# Fitting a minibinder to a four-helix bundle

How do you grip a surface where greasy side chains, exposed backbone and charged groups sit side by side? Nonpolar patches ask to be covered, yet every polar group covered along with them loses its water and needs a new partner. That is the problem posed by our target, a four-helix bundle protein from Flavobacteriales.

Here is the target sequence: MKTNIPNSLRYPPIYLKAMEILQLSRHAAYTFVDDLCGLQSDGKEHPGIYFTGDMVQQSVSLGPEILKAEGQTFSEDKRHYAHRVRRLTKLLVATCERIEHSPVQSKDFLQMLKKELKLFKKLQRTWLLTL

And here is our starting minibinder, 85 residues long: MSDKEIFDEFMKEFENFLKEFRKLIKESKLPKKELWEQFLEAEQLFDNFLIILALKNKFTEEELKEFRRKKEEAKEEMKRLIKER

Predicted complex (target, then binder):
Amino acid sequence: MKTNIPNSLRYPPIYLKAMEILQLSRHAAYTFVDDLCGLQSDGKEHPGIYFTGDMVQQSVSLGPEILKAEGQTFSEDKRHYAHRVRRLTKLLVATCERIEHSPVQSKDFLQMLKKELKLFKKLQRTWLLTL
Amino acid sequence: MSDKEIFDEFMKEFENFLKEFRKLIKESKLPKKELWEQFLEAEQLFDNFLIILALKNKFTEEELKEFRRKKEEAKEEMKRLIKER
Repeated sequence: MKTNIPNSLRYPPIYLKAMEILQLSRHAAYTFVDDLCGLQSDGKEHPGIYFTGDMVQQSVSLGPEILKAEGQTFSEDKRHYAHRVRRLTKLLVATCERIEHSPVQSKDFLQMLKKELKLFKKLQRTWLLTL
Repeated sequence: MSDKEIFDEFMKEFENFLKEFRKLIKESKLPKKELWEQFLEAEQLFDNFLIILALKNKFTEEELKEFRRKKEEAKEEMKRLIKER
């Protein structure tokens, strides 16, 4: 049965999107570190460096939490992990907003990430209602 | 096709699958464990397909919950039918 299944149907679509978000998040973080690296005039790091770390950490967690929800036997447990995914999504959106107000040279990757998060929320809505 | 017509077609395909699977349970010589695994795999494919359809179509909360309810009812029915075979 599995050998003839289209790749787009082999994995939960929300999981595949989470992996794309992680890849984009890592690329964006690489460019933000270049812009935010170094010390400000007062000798302290720009707070945006910590938001960049949060962005990647939150993105790394999406996929595993989705798989945990999918792997539960009981519906109540599925919903428990699904709510964690929703909370992570809200945190990641908020983190992106904080980075958007930081002094980075280019916000192209950030705008791409925000667009992908819109699609992720759309997939999440259907996923949550059909778990 | 309207969004509702697309959802109704999806539900029709799911009902047709259930009908064929009931027949498979009765007629197949496959081990009970393999039948159950095939049902779960097919159920996952319907989940994945619906989520993809929802990217291009607006399905109501009531429609999505209808599928969830039908899916849970079918799961209990198939578990029982396989056990009683």

The structures are all computed, and each change in binding reflects how a predictive model judges that variant's interface, with nothing measured.

At the outset, the binder's second helix lies against the target's Ile5, Leu9 and Pro13 and reaches across to Leu123, Thr126 and Trp127. Its third helix covers the end of the target chain, Leu129 to Leu131. Each trial makes substitutions in the binder's best design so far, which we call the template, and is compared with it.

## Trial 1: p.Glu72Asn

We begin with p.Glu72Asn, which is predicted to leave binding about the same. On the binder's third helix, Glu72 only grazes the target's Ser75, and so does the shorter, neutral asparagine. Such a marginal contact apparently has little to lose. The template stays.

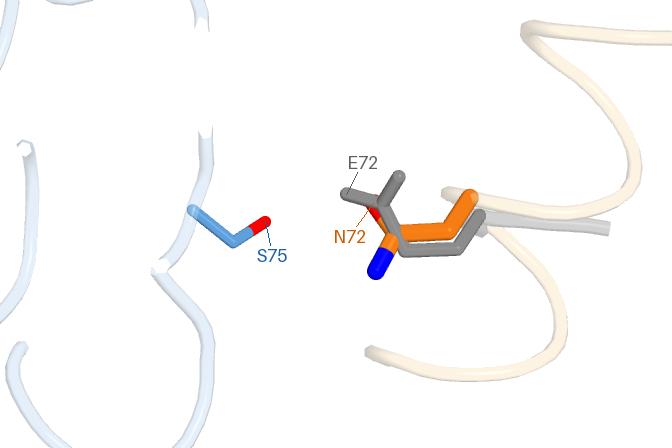
The p.Glu72Asn substitution beside target Ser75, with the old side chain gray, the new one orange and the target blue. In every panel, a dashed line is a polar contact in that particular model; the text goes by what most predictions agree on, which may be fewer bonds.

## Trial 2: p.Asn48Ala + p.Arg68Lys

Together, p.Asn48Ala + p.Arg68Lys are predicted to impair binding severely. In the template, Asn48 on the second helix hydrogen-bonds to the backbone of target Leu9 and rests against Pro13, while Arg68 on the third lies along target Leu129 to Leu131. Alanine cannot make that side-chain bond, and lysine lacks arginine's broad, flat tip. The variant has no reliable placement on the target, and we cannot apportion the blame. We discard it.

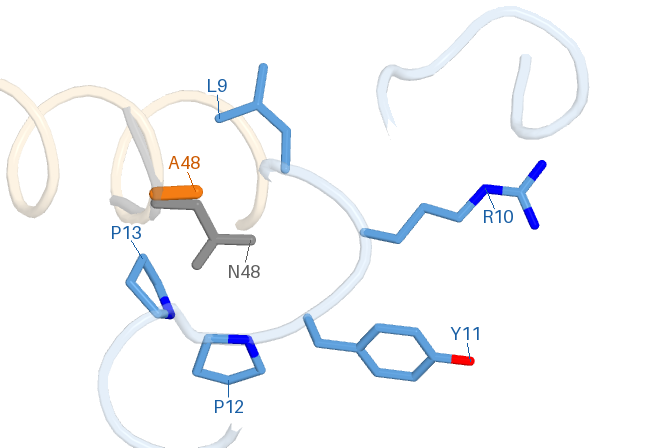
The p.Asn48Ala substitution, laid onto the earlier design's pose, with target Leu9 to Pro13.

## Trial 3: p.Leu64Glu

On its own, p.Leu64Glu is predicted to be very harmful. Leu64, on the third helix, nestles among the target's Thr126, Leu129 and Thr130. With glutamate there, no convincing complex emerges. The likely reason is the cost of stripping water from a carboxylate where no positive partner compensates. Leucine stays.

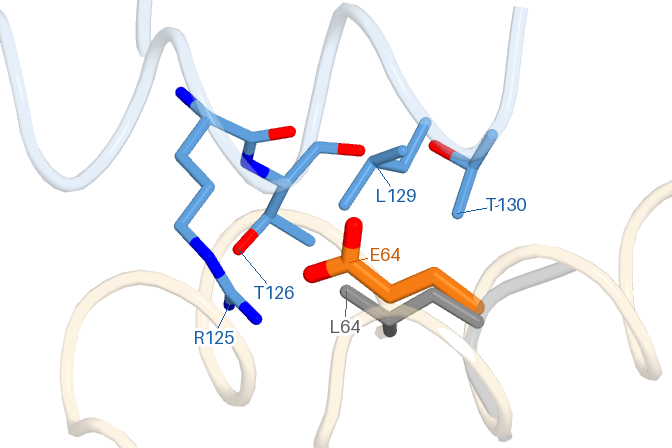
The p.Leu64Glu substitution, laid onto the earlier design's pose, with target Arg125, Thr126, Leu129 and Thr130.

## Trial 4: p.Asp47Lys

The charge reversal p.Asp47Lys is predicted to improve binding. Asp47, on the second helix, has no lasting contact with the target. Lysine forms a salt bridge with target Glu70 and lays its hydrocarbon stem against Thr130, so both its charge and its length seem to suit the spot. Elsewhere, binder Arg68 gains a hydrogen bond to the backbone of target Leu128, although binder Phe59 loses its backbone bond to Arg125. This becomes the template.

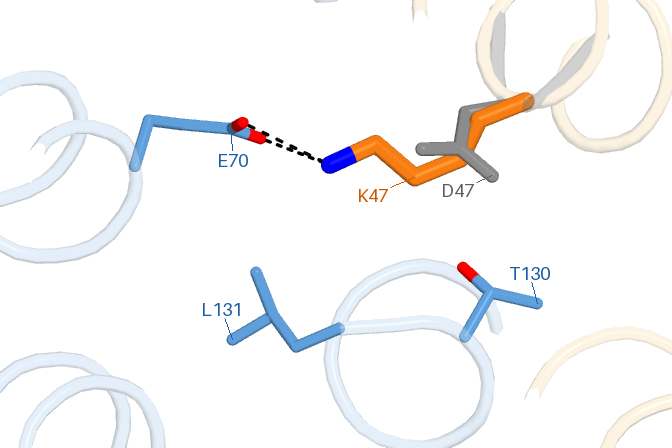
The p.Asp47Lys substitution with target Glu70, Thr130 and Leu131.

## Trial 5: p.Lys79Asp

Now p.Lys79Asp, which is predicted to be helpful. Neither residue at this third-helix position keeps in touch with the target, so direct contacts do not explain the gain. Further back along the helix, binder Glu72 settles against target Ser75 and binder Lys75 bonds to the backbone of Thr73, while the second helix gives up contacts with target Lys122 and Thr126. The effect may be indirect. We carry Asp79 forward.

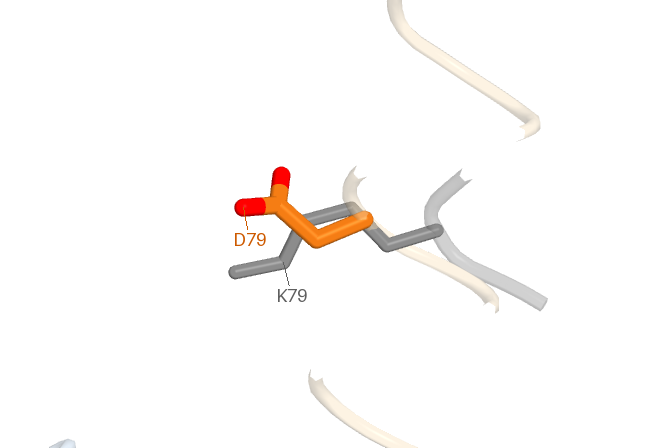
The p.Lys79Asp substitution, with no target residue close enough to be drawn.

## Trial 6: p.Glu72Asn

On the updated template, p.Glu72Asn is predicted to be harmless, with no real gain. The binder's Glu72 now leans on target Ser75, and asparagine replaces that contact with a hydrogen bond to the same serine. It looks like an even trade, suggesting that negative charge is dispensable here. We keep glutamate.

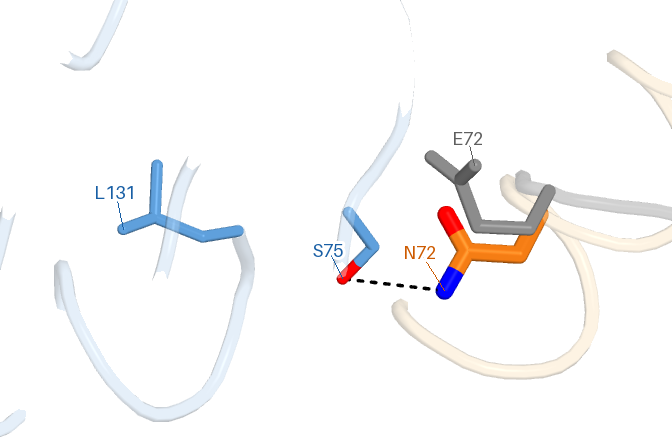
The p.Glu72Asn substitution with target Ser75 and Leu131.

## Trial 7: p.Leu64His

With p.Leu64His, predicted binding hardly moves. Histidine gives up leucine's contact with target Thr126, but still presses on Leu129 and hydrogen-bonds to Thr130. Compare this with glutamate: a mostly neutral ring can cover a surface and satisfy a polar neighbour, which may be why it is tolerated. The template retains Leu64.

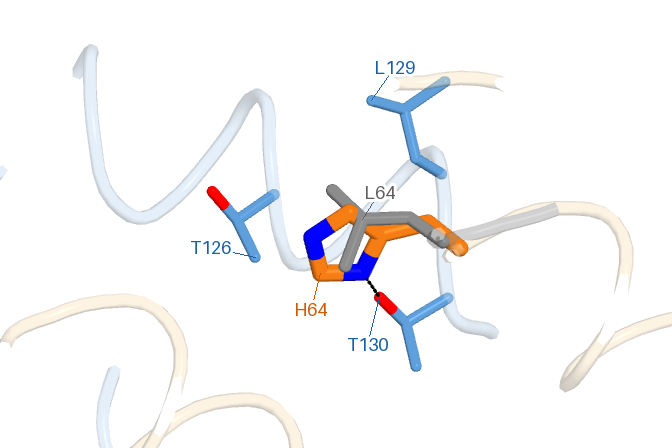
The p.Leu64His substitution with target Thr126, Leu129 and Thr130.

## Trial 8: p.Glu72Lys

The substitution p.Glu72Lys is predicted to impair binding. Where glutamate rests on target Ser75, lysine finds no stable partner, and a new salt bridge from binder Glu41 to target Arg10 does not make up for the change. Since neutral asparagine is tolerated, the trouble may be the positive charge, with the target's Lys78 and Arg79 in this region. We leave it behind.

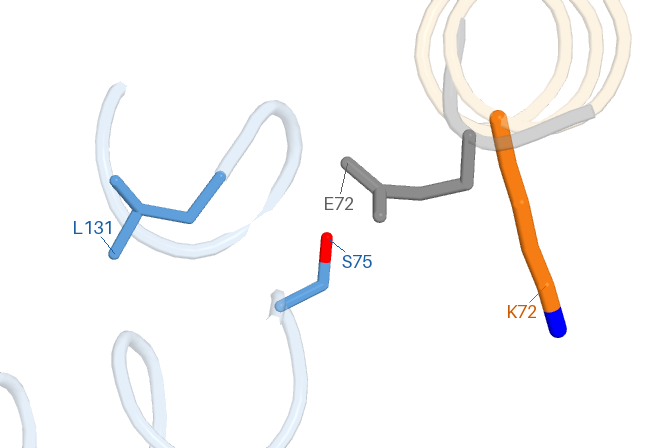
The p.Glu72Lys substitution with target Ser75 and Leu131.

## Trial 9: p.Phe67Tyr

Adding a hydroxyl through p.Phe67Tyr is predicted to do great harm. Both rings sit against target Thr130, so the local contact does not explain it. Further along the third helix, however, binder Glu72 and Lys75 let go of target Ser75 and Thr73. Perhaps the hydroxyl fits poorly and displaces the helix. Phenylalanine remains.

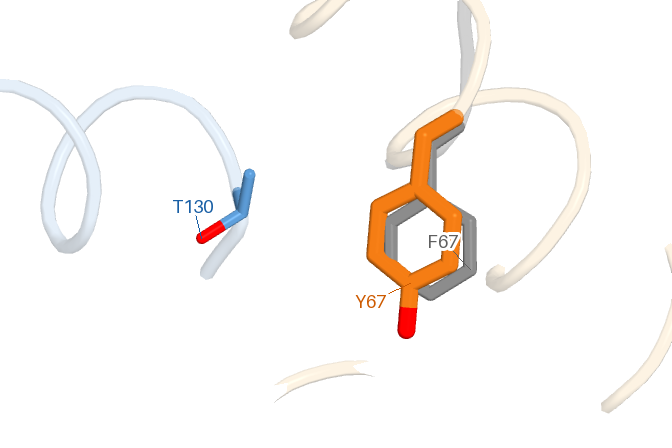
The p.Phe67Tyr substitution with target Thr130.

## Trial 10: p.Gln44Tyr + p.Lys71Trp

The pair p.Gln44Tyr + p.Lys71Trp is predicted to impair binding sharply. On the second helix, Gln44 only skims the target, whereas tyrosine covers target Arg10 and Pro12 and bonds to the Arg10 backbone. On the third, tryptophan loses Lys71's light touch on target Thr130 and Leu131. The salt bridge from binder Lys47 to Glu70 disappears, as does binder Arg68's bond to Leu128. Either ring could be responsible, and we keep neither.

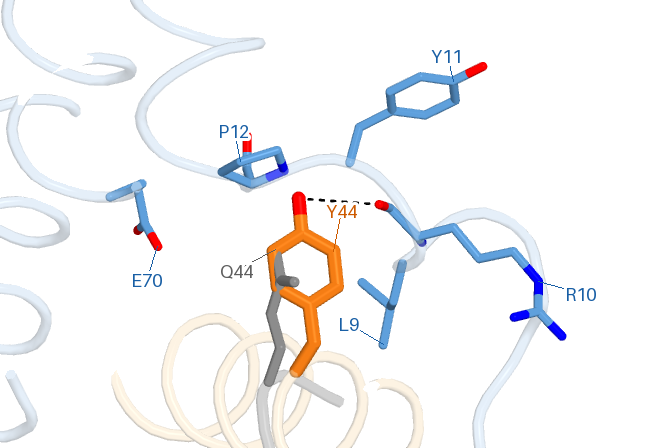
The p.Gln44Tyr substitution with target Leu9 to Pro12 and Glu70.

## Trial 11: p.Glu61Arg

For p.Glu61Arg, the prediction is essentially unchanged binding. Glu61, early in the third helix, forms a salt bridge with target Arg125 and touches Leu129. Arginine keeps the Leu129 contact but brings like charges together. Why so little penalty? Plausibly water screens the charges at this edge, so the salt bridge is worth little to begin with. The template is unchanged.

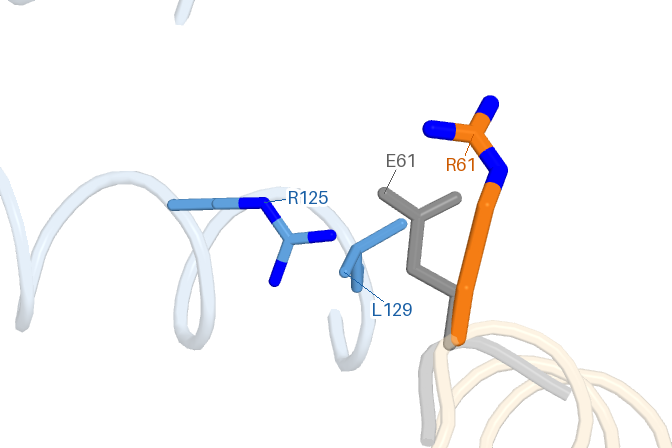
The p.Glu61Arg substitution with target Arg125 and Leu129.

## Trial 12: p.Gln38Glu + p.Asn48Val

A large loss of binding is predicted for p.Gln38Glu + p.Asn48Val, both on the second helix. Position 38 goes from no regular contact to brushing target Met1. Asn48 hydrogen-bonds to the backbone of target Leu9 and Tyr11; valine touches those residues and Pro12 but cannot supply the bonds. Covering backbone without satisfying it is the likelier culprit, though this pair does not isolate it. Both substitutions are dropped.

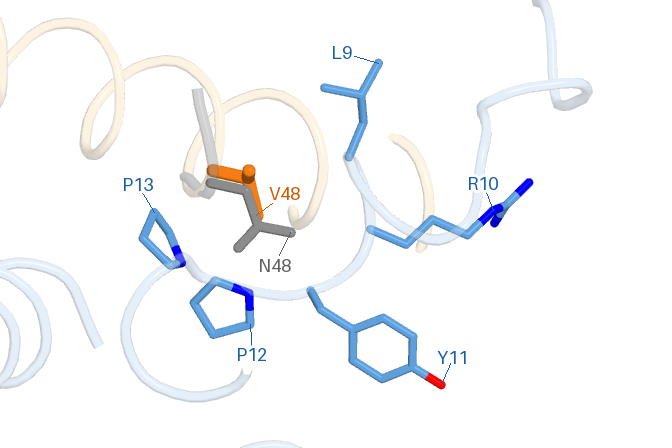
The p.Asn48Val substitution with target Leu9 to Pro13.

## Trial 13: p.Arg68Val

Next is p.Arg68Val, predicted to be highly harmful. Despite sitting near the target's positive Arg79, the binder's Arg68 stretches along Leu129, Thr130 and Leu131 and bonds to the Leu128 backbone. Valine reaches only Thr130, and binder Leu64, Lys65 and Phe67 lose contacts too. A short, branched side chain, also less comfortable in a helix, seems unable to support this patch. Arginine stays.

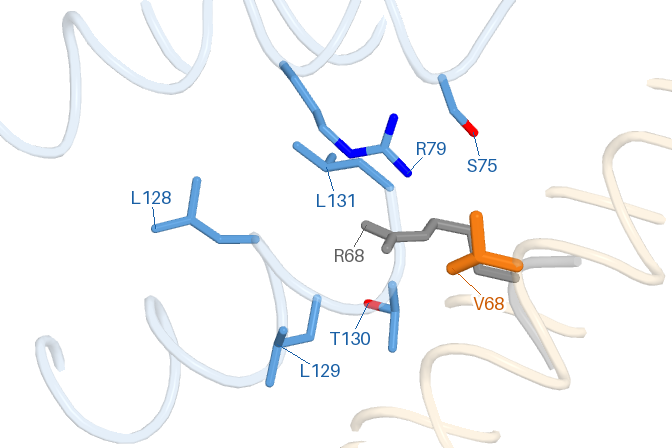
The p.Arg68Val substitution with target Ser75, Arg79 and Leu128 to Leu131.

## Trial 14: p.Leu64Tyr + p.Arg68Trp

Combining p.Leu64Tyr + p.Arg68Trp is predicted to impair binding drastically. Leu64 and Arg68 lie a helical turn apart, and both cover target Leu129 and Thr130. Their bulky replacements may crowd that surface, but the variant yields no trustworthy docked structure, so we can neither check this nor separate the two. We return to the template.

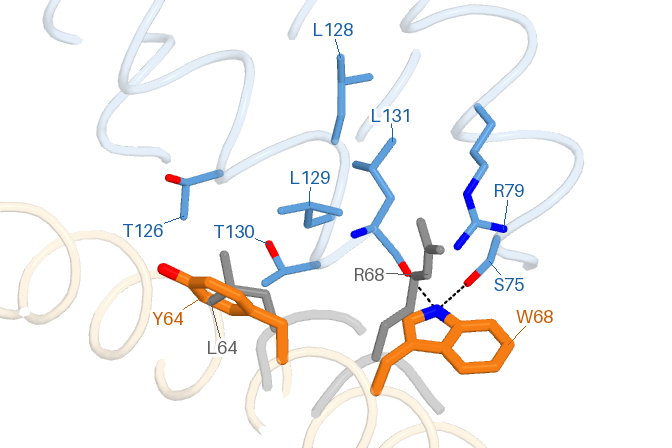
The p.Leu64Tyr + p.Arg68Trp substitutions, with target Ser75, Arg79, Thr126 and Leu128 to Leu131.

## Trial 15: p.Leu55Met + p.Glu76Tyr

Taken together, p.Leu55Met + p.Glu76Tyr are predicted to improve binding. On the second helix, flexible methionine preserves leucine's contact with target Leu123. On the third, Glu76 has no persistent partner, whereas tyrosine meets target Phe74, though binder Leu64 slips off Thr126. The new aromatic contact is an appealing explanation, but neither substitution is tested alone. Both enter the template.

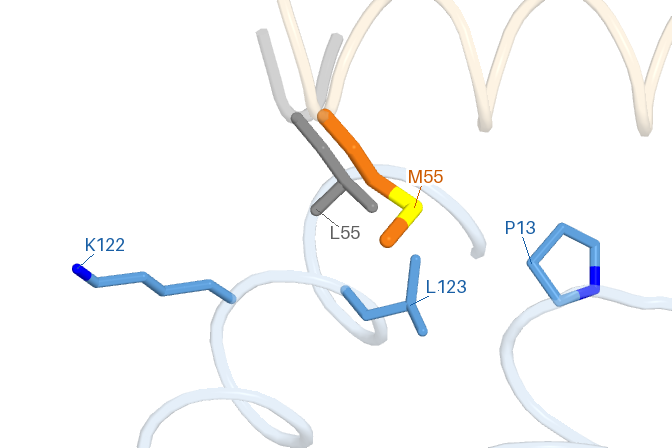
The p.Leu55Met substitution with target Pro13, Lys122 and Leu123.

## Trial 16: p.Lys71Arg

Binding is predicted to be impaired by p.Lys71Arg. In this template, Lys71 hydrogen-bonds to the backbone of target Leu131. Arginine bonds to the backbone of Thr130 as well, but comes close to the positive target Lys78. Meanwhile, binder Arg68 loses its bond to Leu128 and binder Lys47 leaves Leu131. Repulsion and disturbed neighbours may outweigh the added bonding. We keep lysine.

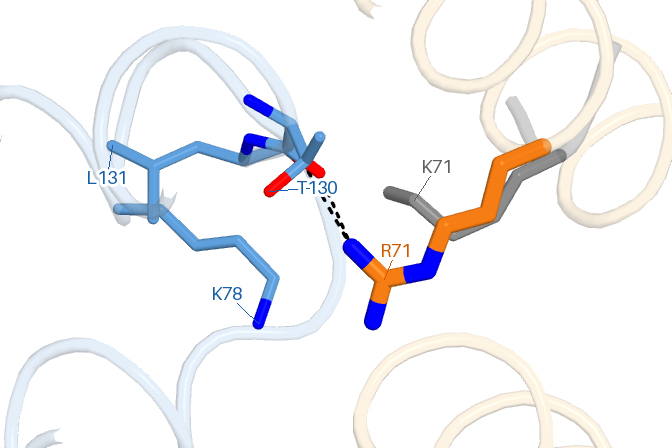
The p.Lys71Arg substitution with target Lys78, Thr130 and Leu131.

## Trial 17: p.Arg68Gln

The substitution p.Arg68Gln is predicted to be roughly neutral. Glutamine forfeits arginine's contact with target Leu131 and its bond to Leu128, but still covers Leu129 and Thr130, bonds to Ser75 and removes the like-charge pairing with Arg79. Set beside valine, this suggests that reach and a polar tip matter more than positive charge. The template keeps Arg68.

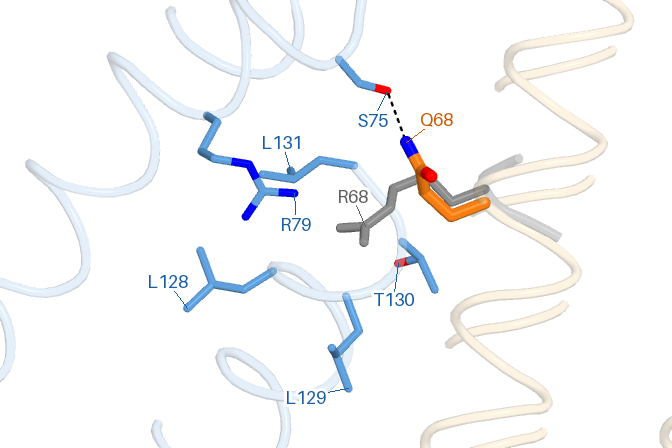
The p.Arg68Gln substitution with target Ser75, Arg79 and Leu128 to Leu131.

## Trial 18: p.Gln44Arg

Little difference in binding is predicted for p.Gln44Arg. The binder's Gln44 makes only glancing contact with target Arg10, Pro12 and Glu70, while arginine hydrogen-bonds to the Arg10 backbone. That bond may merely repay the cost of displacing water and pinning down a flexible side chain. We stay with glutamine.

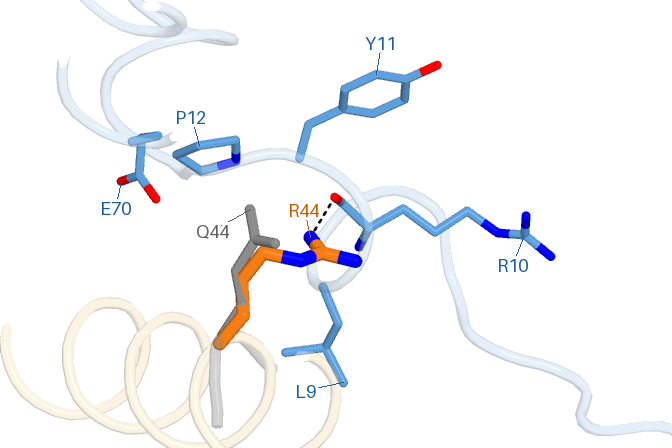
The p.Gln44Arg substitution with target Leu9 to Pro12 and Glu70.

## Trial 19: p.Lys47Ile + p.Phe67Leu

The combination p.Lys47Ile + p.Phe67Leu is predicted to be harmful. Isoleucine loses Lys47's salt bridge to target Glu70 and its contact with Leu131. Both new side chains scarcely reach Thr130, which lysine and phenylalanine cover. Lost charge pairing and looser packing could each contribute, and we adopt neither substitution.

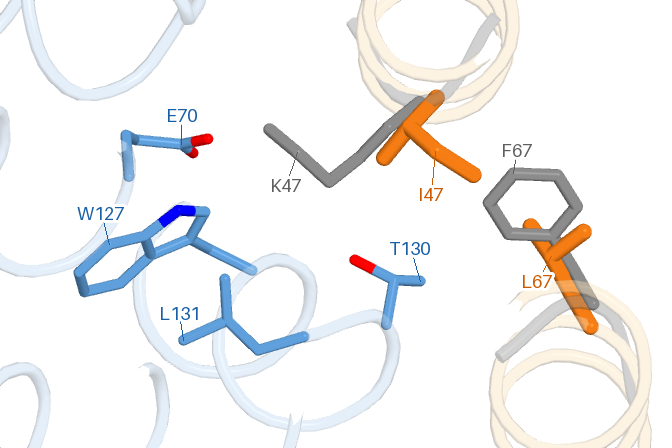
The p.Lys47Ile + p.Phe67Leu substitutions with target Glu70, Trp127, Thr130 and Leu131.

## The resulting design

The best design overall is the template from trial 15, carrying p.Asp47Lys + p.Leu55Met + p.Glu76Tyr + p.Lys79Asp. Its interface is modelled with confidence, and it is predicted to bind far better than the start.

Its sequence is: MSDKEIFDEFMKEFENFLKEFRKLIKESKLPKKELWEQFLEAEQLFKNFLIILAMKNKFTEEELKEFRRKKEEAKYEMDRLIKER

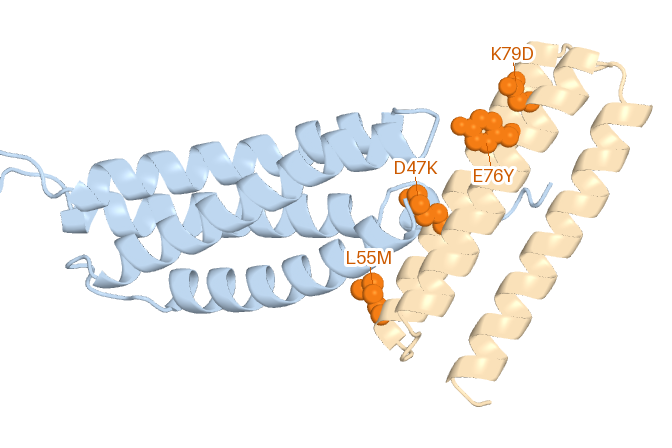
The final complex, with the target pale blue, the binder pale orange and the side chains that differ from the start as orange spheres.

## What this target wants

Along the binder's second helix, the predictions favor a nonpolar face, with Leu45, Phe49, Ile51, Ile52 and Met55 covering the target's Ile5, Leu9, Pro13, Leu123, Thr126 and Trp127. They favor lysine at 47 to reach target Glu70. They also point to asparagine at 48 to satisfy the target backbone, although its replacements are only tried in pairs.

On the third helix, they favor close coverage of the end of the target chain: leucine or histidine at 64, phenylalanine at 67, arginine or glutamine at 68, and lysine at 71. Beyond that, they favor glutamate or asparagine at 72 beside target Ser75, tyrosine at 76 against Phe74 (judged together with Met55), and aspartate at 79, for reasons the contacts leave open. Binder positions 44 and 61 each accept arginine with little predicted effect.

The predictions argue against glutamate at 64, tyrosine at 67, valine at 68, arginine at 71 and lysine at 72, and against paired bulky aromatics at 44 and 71 or at 64 and 68. Above all, they favor additions that leave the grip on the target's Leu129 to Leu131 intact.